Substitutions in an antibody Fv directed at an excinuclease

The target was an excinuclease from Paenibacillaceae.

Target sequence: MNTRYRITRNADGNHPDQVMSVDEYKSYFGTQPDFEYTKEYSFRSAETTMTIQGDFFLWHVGEATIPFRYYEGDLYVAVSHEIIFQKMIEIAEHFDAQYIEG

Starting Fv, numbered sequentially along each chain: VH: EVQLVQSGAEVKKPGESLKISCKGSGYKFALYFIGWVRQMPGKGLEWMGIINPNQSNARYSPSFQGQVTISADKSITTAYLQWSSLKASDTAMYYCARIVPLAIFFALDLWGQGTLVTVSS VL: DIVMTQTPLSSPVTLGQPASISCRSSQSLSEIFGKSGVSWLQQRPGQPPRLLIYESSIRASGVPDRFSGSGAGTDFTLKISRVEAEDVGVYYCMQDDSGPPTFGGGTKVEIK

In silico complex, binder last:
Amino acid sequence: MNTRYRITRNADGNHPDQVMSVDEYKSYFGTQPDFEYTKEYSFRSAETTMTIQGDFFLWHVGEATIPFRYYEGDLYVAVSHEIIFQKMIEIAEHFDAQYIEG
Amino acid sequence: EVQLVQSGAEVKKPGESLKISCKGSGYKFALYFIGWVRQMPGKGLEWMGIINPNQSNARYSPSFQGQVTISADKSITTAYLQWSSLKASDTAMYYCARIVPLAIFFALDLWGQGTLVTVSS
Amino acid sequence: DIVMTQTPLSSPVTLGQPASISCRSSQSLSEIFGKSGVSWLQQRPGQPPRLLIYESSIRASGVPDRFSGSGAGTDFTLKISRVEAEDVGVYYCMQDDSGPPTFGGGTKVEIK
């Protein structure tokens, strides 16, 4: 089971014209009531709560908050549960994109 | 290839300064944290601290706060561990590790080869 | 700081037989999606640590399925279903739930 995936339209690096903008993701996630866009996110750590600036689409599911992070055209997610994996697939299918480890 | 490569072994005297390095390659450095772990000879592992190299914000274990400096230069994908004045008790193996910031918890999924620091008079 | 107490300190095992390593935390750890902030690391002689298990039960990429992790609350276990010669080394648990990350004292697995 892999830890981190990215959703991408440019898996091989040869399709720079297919790269998604952050605004395209904002438009989609803006229609999704269980997602929240934010410019910063604090990753939980025992002693070292780390606040990161960036483009985050926070998926609220039960008591958990799952960050999908946009970075340079790709959307990154850490997958630790089947429900997160299925959500990642759903998003990738919506954008006609691939999901790959990494 | 995805790797962390640390600077070579050091032999120092008490009171000297030292800066050791940990260079990441083969991955998007800005998306991960770097942690530092000490292993004294014949002993277990000890957490020293963590840095987000993209923003250069570091946090330290209480035992190491004020004792070392953790820094990074994202332009060369390198993290550093630094002492201003070494003690004999700093003799240890020092590892850097990549931290995957998972949704709730961390994973140290990639480790450097270690840097042996020997401090003796 | 959370103390992680690891048992046994040494585990001599016959090749092909199971090994079980226990880690107990000094306080109850959080559980989210049935996972806790406990990792298991392997350190072979002369090598850096290697991640085996994270989030208490998820096997890291490339780790053989003979390794499994389980547990909740204060009690966490690493199992090796059939010990092989390459499994010799020291195994550490680590928590990242509360306070500074802390490691167990280590368990030496060796072939008898």

All structures and outcomes described here were predicted computationally, and none was tested by experiment.

The first design carried heavy-chain N54->E, in CDR-H2, and was predicted to improve binding. The asparagine had made no lasting contact with the target, whereas the glutamate formed a salt bridge with R69 on a target strand. Its extra length and negative charge probably suited it to the arginine. Heavy-chain I104 also came to rest against target I66, while heavy-chain Q55 lost a hydrogen bond to the backbone of target T51. This design became the reference, the best so far and the basis for further substitutions.

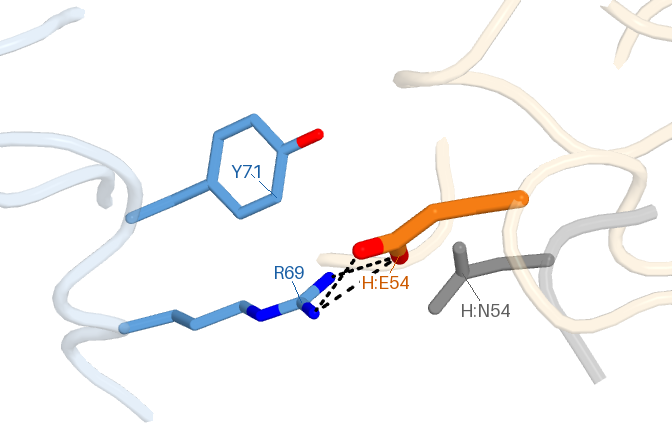
Heavy-chain N54->E is shown with target R69 and Y71, the old side chain in gray, the new one in orange and the target residues in blue. These views use one predicted model apiece and draw its polar contacts as dashes; the text follows the consensus of the predictions, so the two can differ.

Light-chain P101->V, in CDR-L3, left predicted binding about the same. Neither the proline of the reference nor the valine held a steady contact with the target. Light-chain G99 gained a backbone hydrogen bond to target S45, but this brought no clear advantage, and the proline stayed.

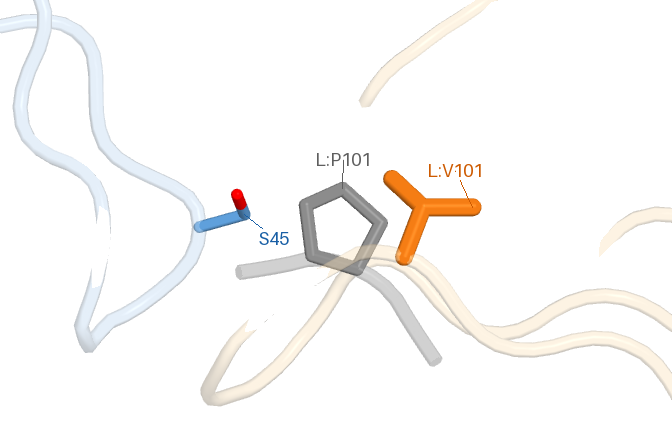
Light-chain P101->V is shown with target S45.

With light-chain I58->T, in CDR-L2, the complex was predicted to be about as stable as before. The isoleucine had only grazed target M1, and the smaller threonine lay against target N2 instead. Trading one contact at the target's amino terminus for another seemed to matter little, so the reference was unchanged.

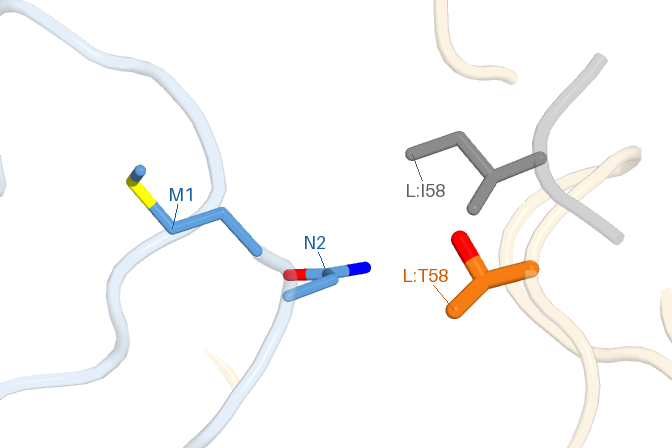
Light-chain I58->T is shown with target M1 and N2.

The CDR-L1 substitution light-chain S30->P was predicted neither to improve nor to impair binding. Proline restricts the backbone and can reshape a loop, but here neither residue engaged the target in a sustained way. The serine was retained.

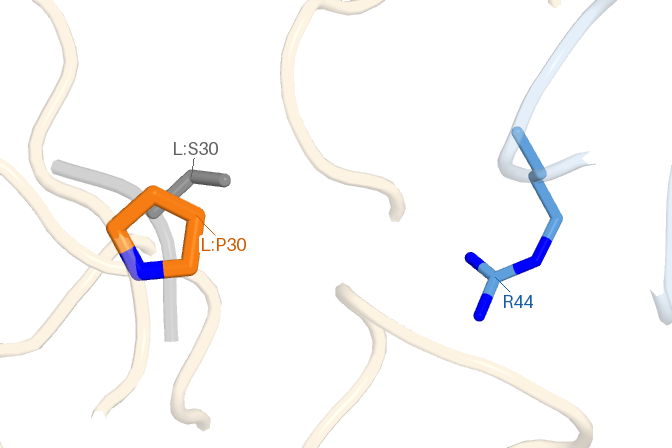
Light-chain S30->P is shown with target R44.

In the same loop, light-chain F33->G was predicted to destabilize the complex severely. The phenylalanine ring had rested against target A64, H81 and I83, bridging residues from a strand, a loop and a helix. The glycine design could not be placed on the target with confidence, so its contacts were unknown. Removing the ring presumably left a largely nonpolar patch uncovered, and glycine may also have loosened the loop. The design was set aside.

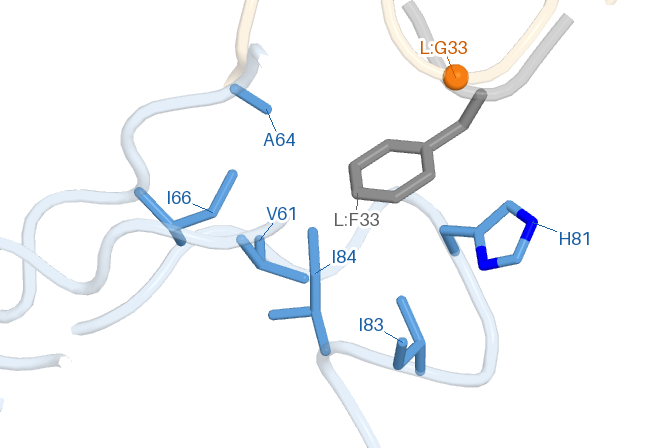
Light-chain F33->G is laid onto the pose of the reference, with target V61, A64, I66, H81, I83 and I84.

Heavy-chain I50->H, in CDR-H2, was predicted to impair binding. Both side chains touched target M50, but their surroundings differed. Heavy-chain E54 lost its salt bridge, and heavy-chain N57 and R59 lost their contacts with target T51 and M50, respectively. New packing by heavy-chain I99, P101 and L102 did not compensate. A flat, polar imidazole probably fitted less well beside the methionine than an aliphatic group and disturbed the rest of CDR-H2. The reference kept its isoleucine.

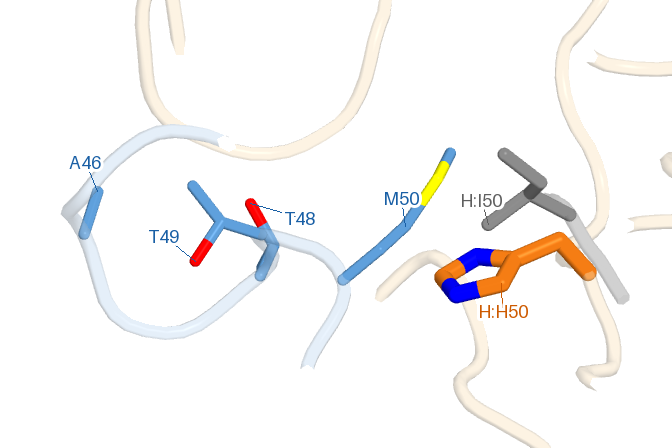
Heavy-chain I50->H is shown with target A46, T48, T49 and M50.

In CDR-H3, heavy-chain L102->F made little difference to predicted binding. The leucine had lain against target F43, R69 and Y76. Of these the phenylalanine kept only R69, but it also reached target Y41, I52, F56 and P67, while heavy-chain P101 parted from target F43. The larger ring appeared to exchange one set of contacts for another of similar worth, and it was not carried forward.

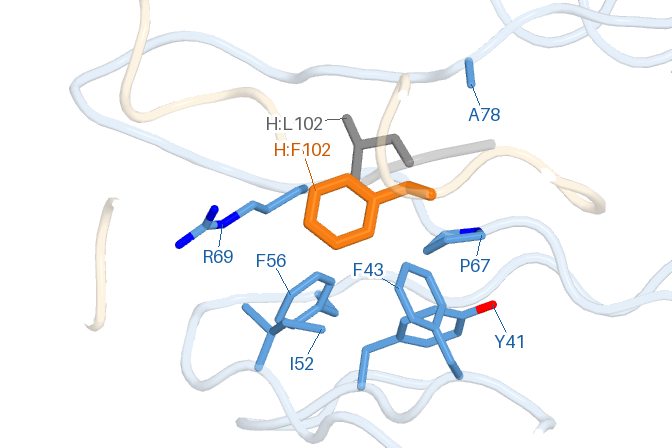
Heavy-chain L102->F is shown with target Y41, F43, I52, F56, P67 and R69.

A design with light-chain D96->S, in CDR-L3, was predicted to stabilize the complex. The aspartate had made only glancing contact with target S45, and the serine had no regular partner on the target. Elsewhere, light-chain Y54 gained a contact with target M1. These small changes did not readily explain the result, although removing a charge that was costly to desolvate may have helped. This design became the reference.

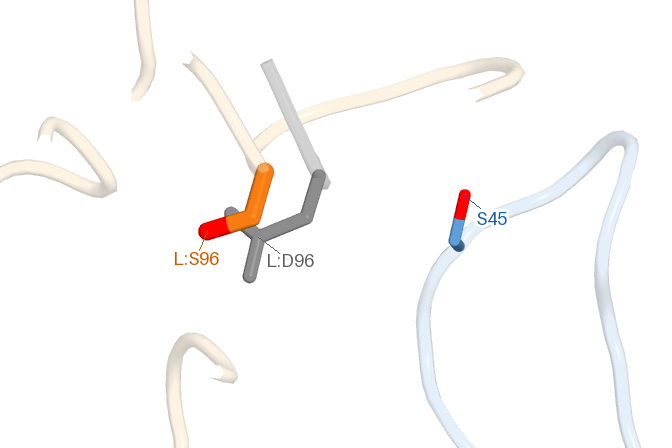
Light-chain D96->S is shown with target S45.

Heavy-chain F33->M, in CDR-H1, was predicted to impair binding greatly. The phenylalanine had covered a hydrophobic cluster on the target's strands, made up of F43, M50 and I52. Methionine reached the latter two but missed F43. Heavy-chain L31 also lost its packing and backbone hydrogen bond with target R4, and the heavy-chain E54 salt bridge disappeared. A flexible nonpolar chain was apparently no replacement for a broad, rigid ring, and the substitution was dropped.

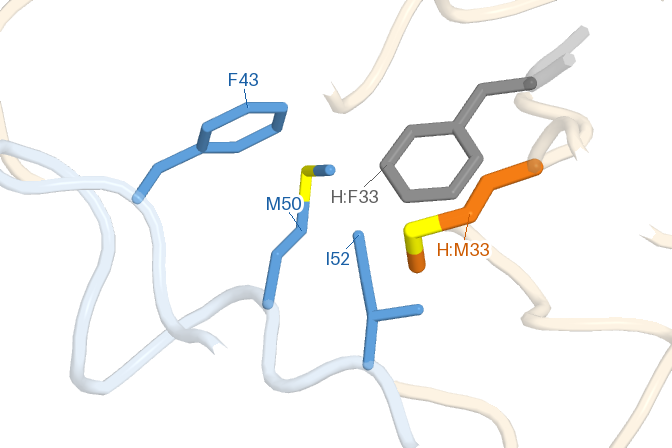
Heavy-chain F33->M is shown with target F43, M50 and I52.

For heavy-chain Q55->L, in CDR-H2, the prediction was a strongly destabilized complex. The glutamine had lain along target I52 and Q53 and formed a hydrogen bond with the Q53 backbone. Leucine kept only the packing against Q53, and heavy-chain V100 lost touch with target R4. A nonpolar group may have been poorly tolerated beside the polar backbone of this strand. The glutamine remained in the reference.

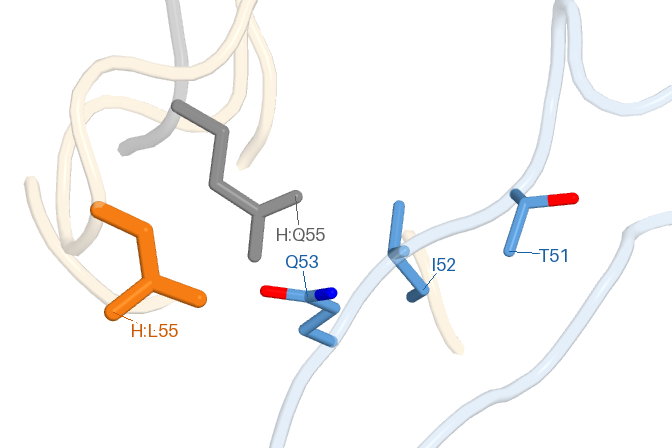
Heavy-chain Q55->L is shown with target T51, I52 and Q53.

Heavy-chain F33->G was predicted to impair binding severely. With no side chain, this position no longer engaged target F43, M50 or I52. As with methionine, the contacts between heavy-chain L31 and target R4 were lost, along with the heavy-chain E54 salt bridge. Heavy-chain K28 and A30 now met target Y71, and heavy-chain L31 met target R69, suggesting that CDR-H1 had shifted. Together, the two replacements implied that the ring both covered the cluster and held its neighbours in place, and it was retained.

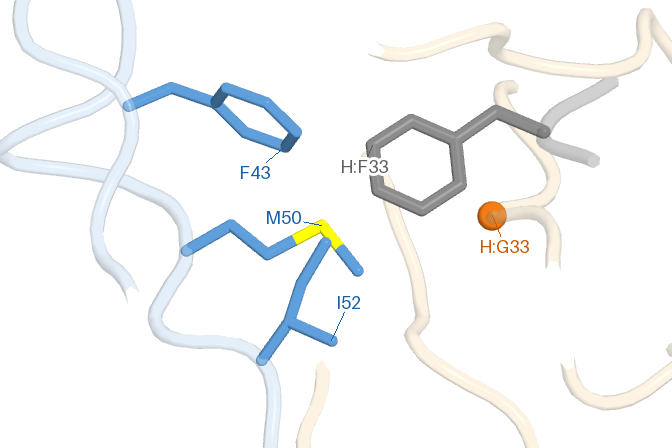
Heavy-chain F33->G is shown with target F43, M50 and I52.

Light-chain E55->Y, in CDR-L2, had no appreciable effect on the predicted stability of the complex. A hydrogen bond from the glutamate to target S80 gave way to packing of the tyrosine against the same residue. Heavy-chain L102 and F106 and light-chain S96 picked up contacts with target F56, A46 and S45, respectively. The gains and the loss seemed to balance, and the reference stood.

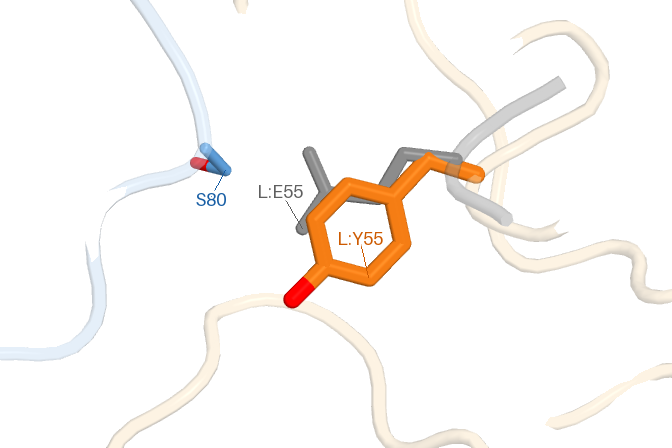
Light-chain E55->Y is shown with target S80.

The design bearing heavy-chain E54->I was predicted to destabilize the complex. Isoleucine could not form the salt bridge with target R69 and found no other steady partner. Target R4 also lost its hydrogen bond with heavy-chain L31 and its contact with heavy-chain V100. Since both asparagine and isoleucine fared worse than glutamate, the charge pair was the likely source of the advantage. Glutamate was kept.

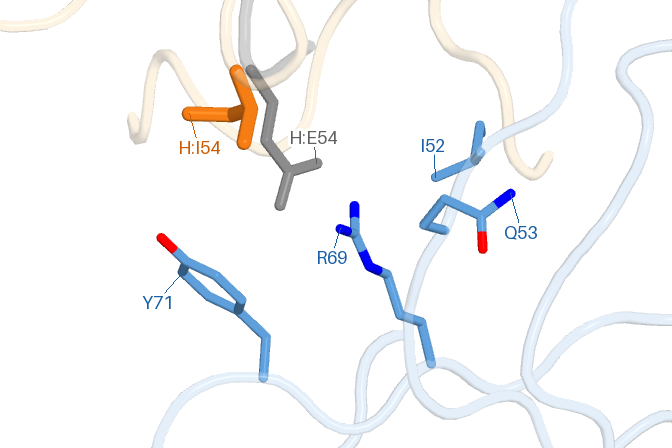
Heavy-chain E54->I is shown with target I52, Q53, R69 and Y71.

Light-chain I58->N was predicted to improve binding. In the current reference the isoleucine leaned on S80 in a target loop, and the asparagine instead formed a hydrogen bond with that residue's backbone. Heavy-chain K28 gained a hydrogen bond to target Y76, while light-chain Y54 left target M1. Threonine had brought no benefit here in an earlier reference, so the reach and geometry of the amide probably mattered more than polarity alone. The design was adopted as the reference.

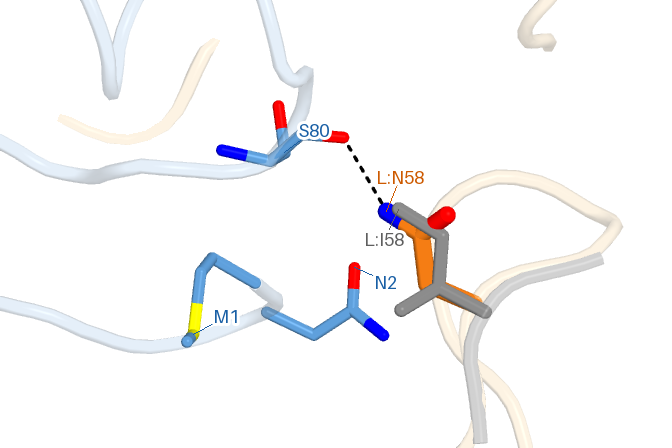
Light-chain I58->N is shown with target M1, N2 and S80.

In CDR-H3, heavy-chain V100->E was predicted to stabilize the complex. The valine had sat against target R4, whereas the glutamate lay against target A78. A negative charge in the vicinity of R4 might have been favourable, but no salt bridge was seen, and the contacts left the gain largely unexplained. This design took over as the reference.

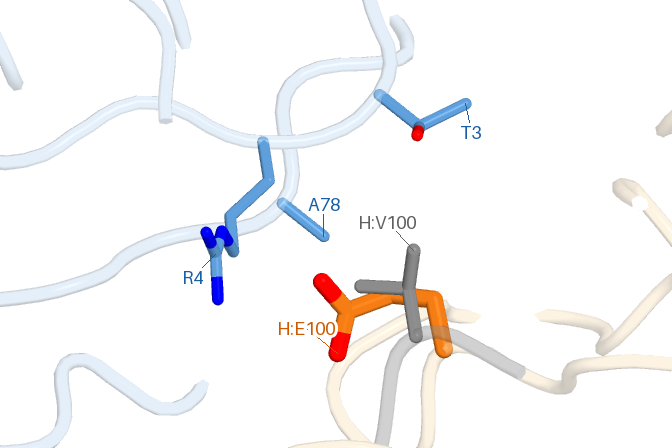
Heavy-chain V100->E is shown with target T3, R4 and A78.

Heavy-chain Q55->D left predicted binding essentially unchanged. The shorter aspartate gave up the glutamine's contacts with target I52 and Q53, including the hydrogen bond, and merely brushed target T51. Heavy-chain K28 and N57 gained packing against target Y71 and M50, respectively, and the backbones of light-chain G99 and target A46 formed a hydrogen bond. Because leucine and aspartate both lacked the bond to Q53, its loss alone could hardly explain the leucine result; polarity or these compensating contacts may have made the difference. The glutamine stayed.

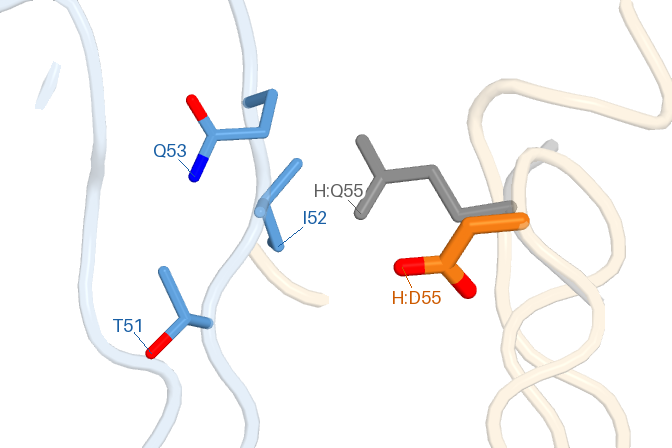
Heavy-chain Q55->D is shown with target T51, I52 and Q53.

The best design overall combined heavy-chain N54->E/V100->E with light-chain I58->N/D96->S. Together these substitutions were predicted to improve binding greatly over the starting Fv, and the interface was modelled with confidence.

Its sequence was: VH: EVQLVQSGAEVKKPGESLKISCKGSGYKFALYFIGWVRQMPGKGLEWMGIINPEQSNARYSPSFQGQVTISADKSITTAYLQWSSLKASDTAMYYCARIEPLAIFFALDLWGQGTLVTVSS VL: DIVMTQTPLSSPVTLGQPASISCRSSQSLSEIFGKSGVSWLQQRPGQPPRLLIYESSNRASGVPDRFSGSGAGTDFTLKISRVEAEDVGVYYCMQSDSGPPTFGGGTKVEIK

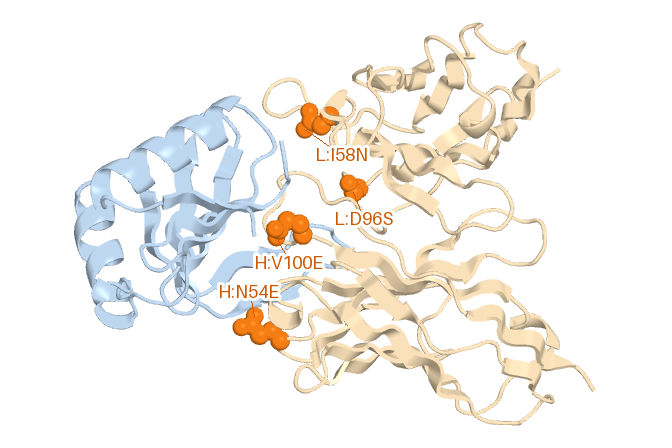
The whole final complex is shown with the target in pale blue, the binder in pale orange and the side chains that differ from the start as orange spheres.

Against this target, the predictions favoured two aromatic anchors: heavy-chain F33 on target F43, M50 and I52, and light-chain F33 on the patch formed by target V61, A64, H81, I83 and I84. Beside the first, they preferred aliphatic heavy-chain I50 against target M50. Around these anchors they favoured well-matched polar groups, namely a glutamate at heavy-chain 54 to pair with target R69, an asparagine at light-chain 58 to reach the backbone of target S80, and glutamine or aspartate at heavy-chain 55. Glutamate at heavy-chain 100 and serine at light-chain 96 were also preferred, for less evident reasons.

The changes to avoid, by the same predictions, were removing either aromatic ring, placing histidine at heavy-chain 50, and putting branched hydrophobic residues at heavy-chain 54 or 55. Larger aromatic residues at heavy-chain 102 and light-chain 55 were tolerated without benefit, so additional contacts did not by themselves mean stronger predicted binding.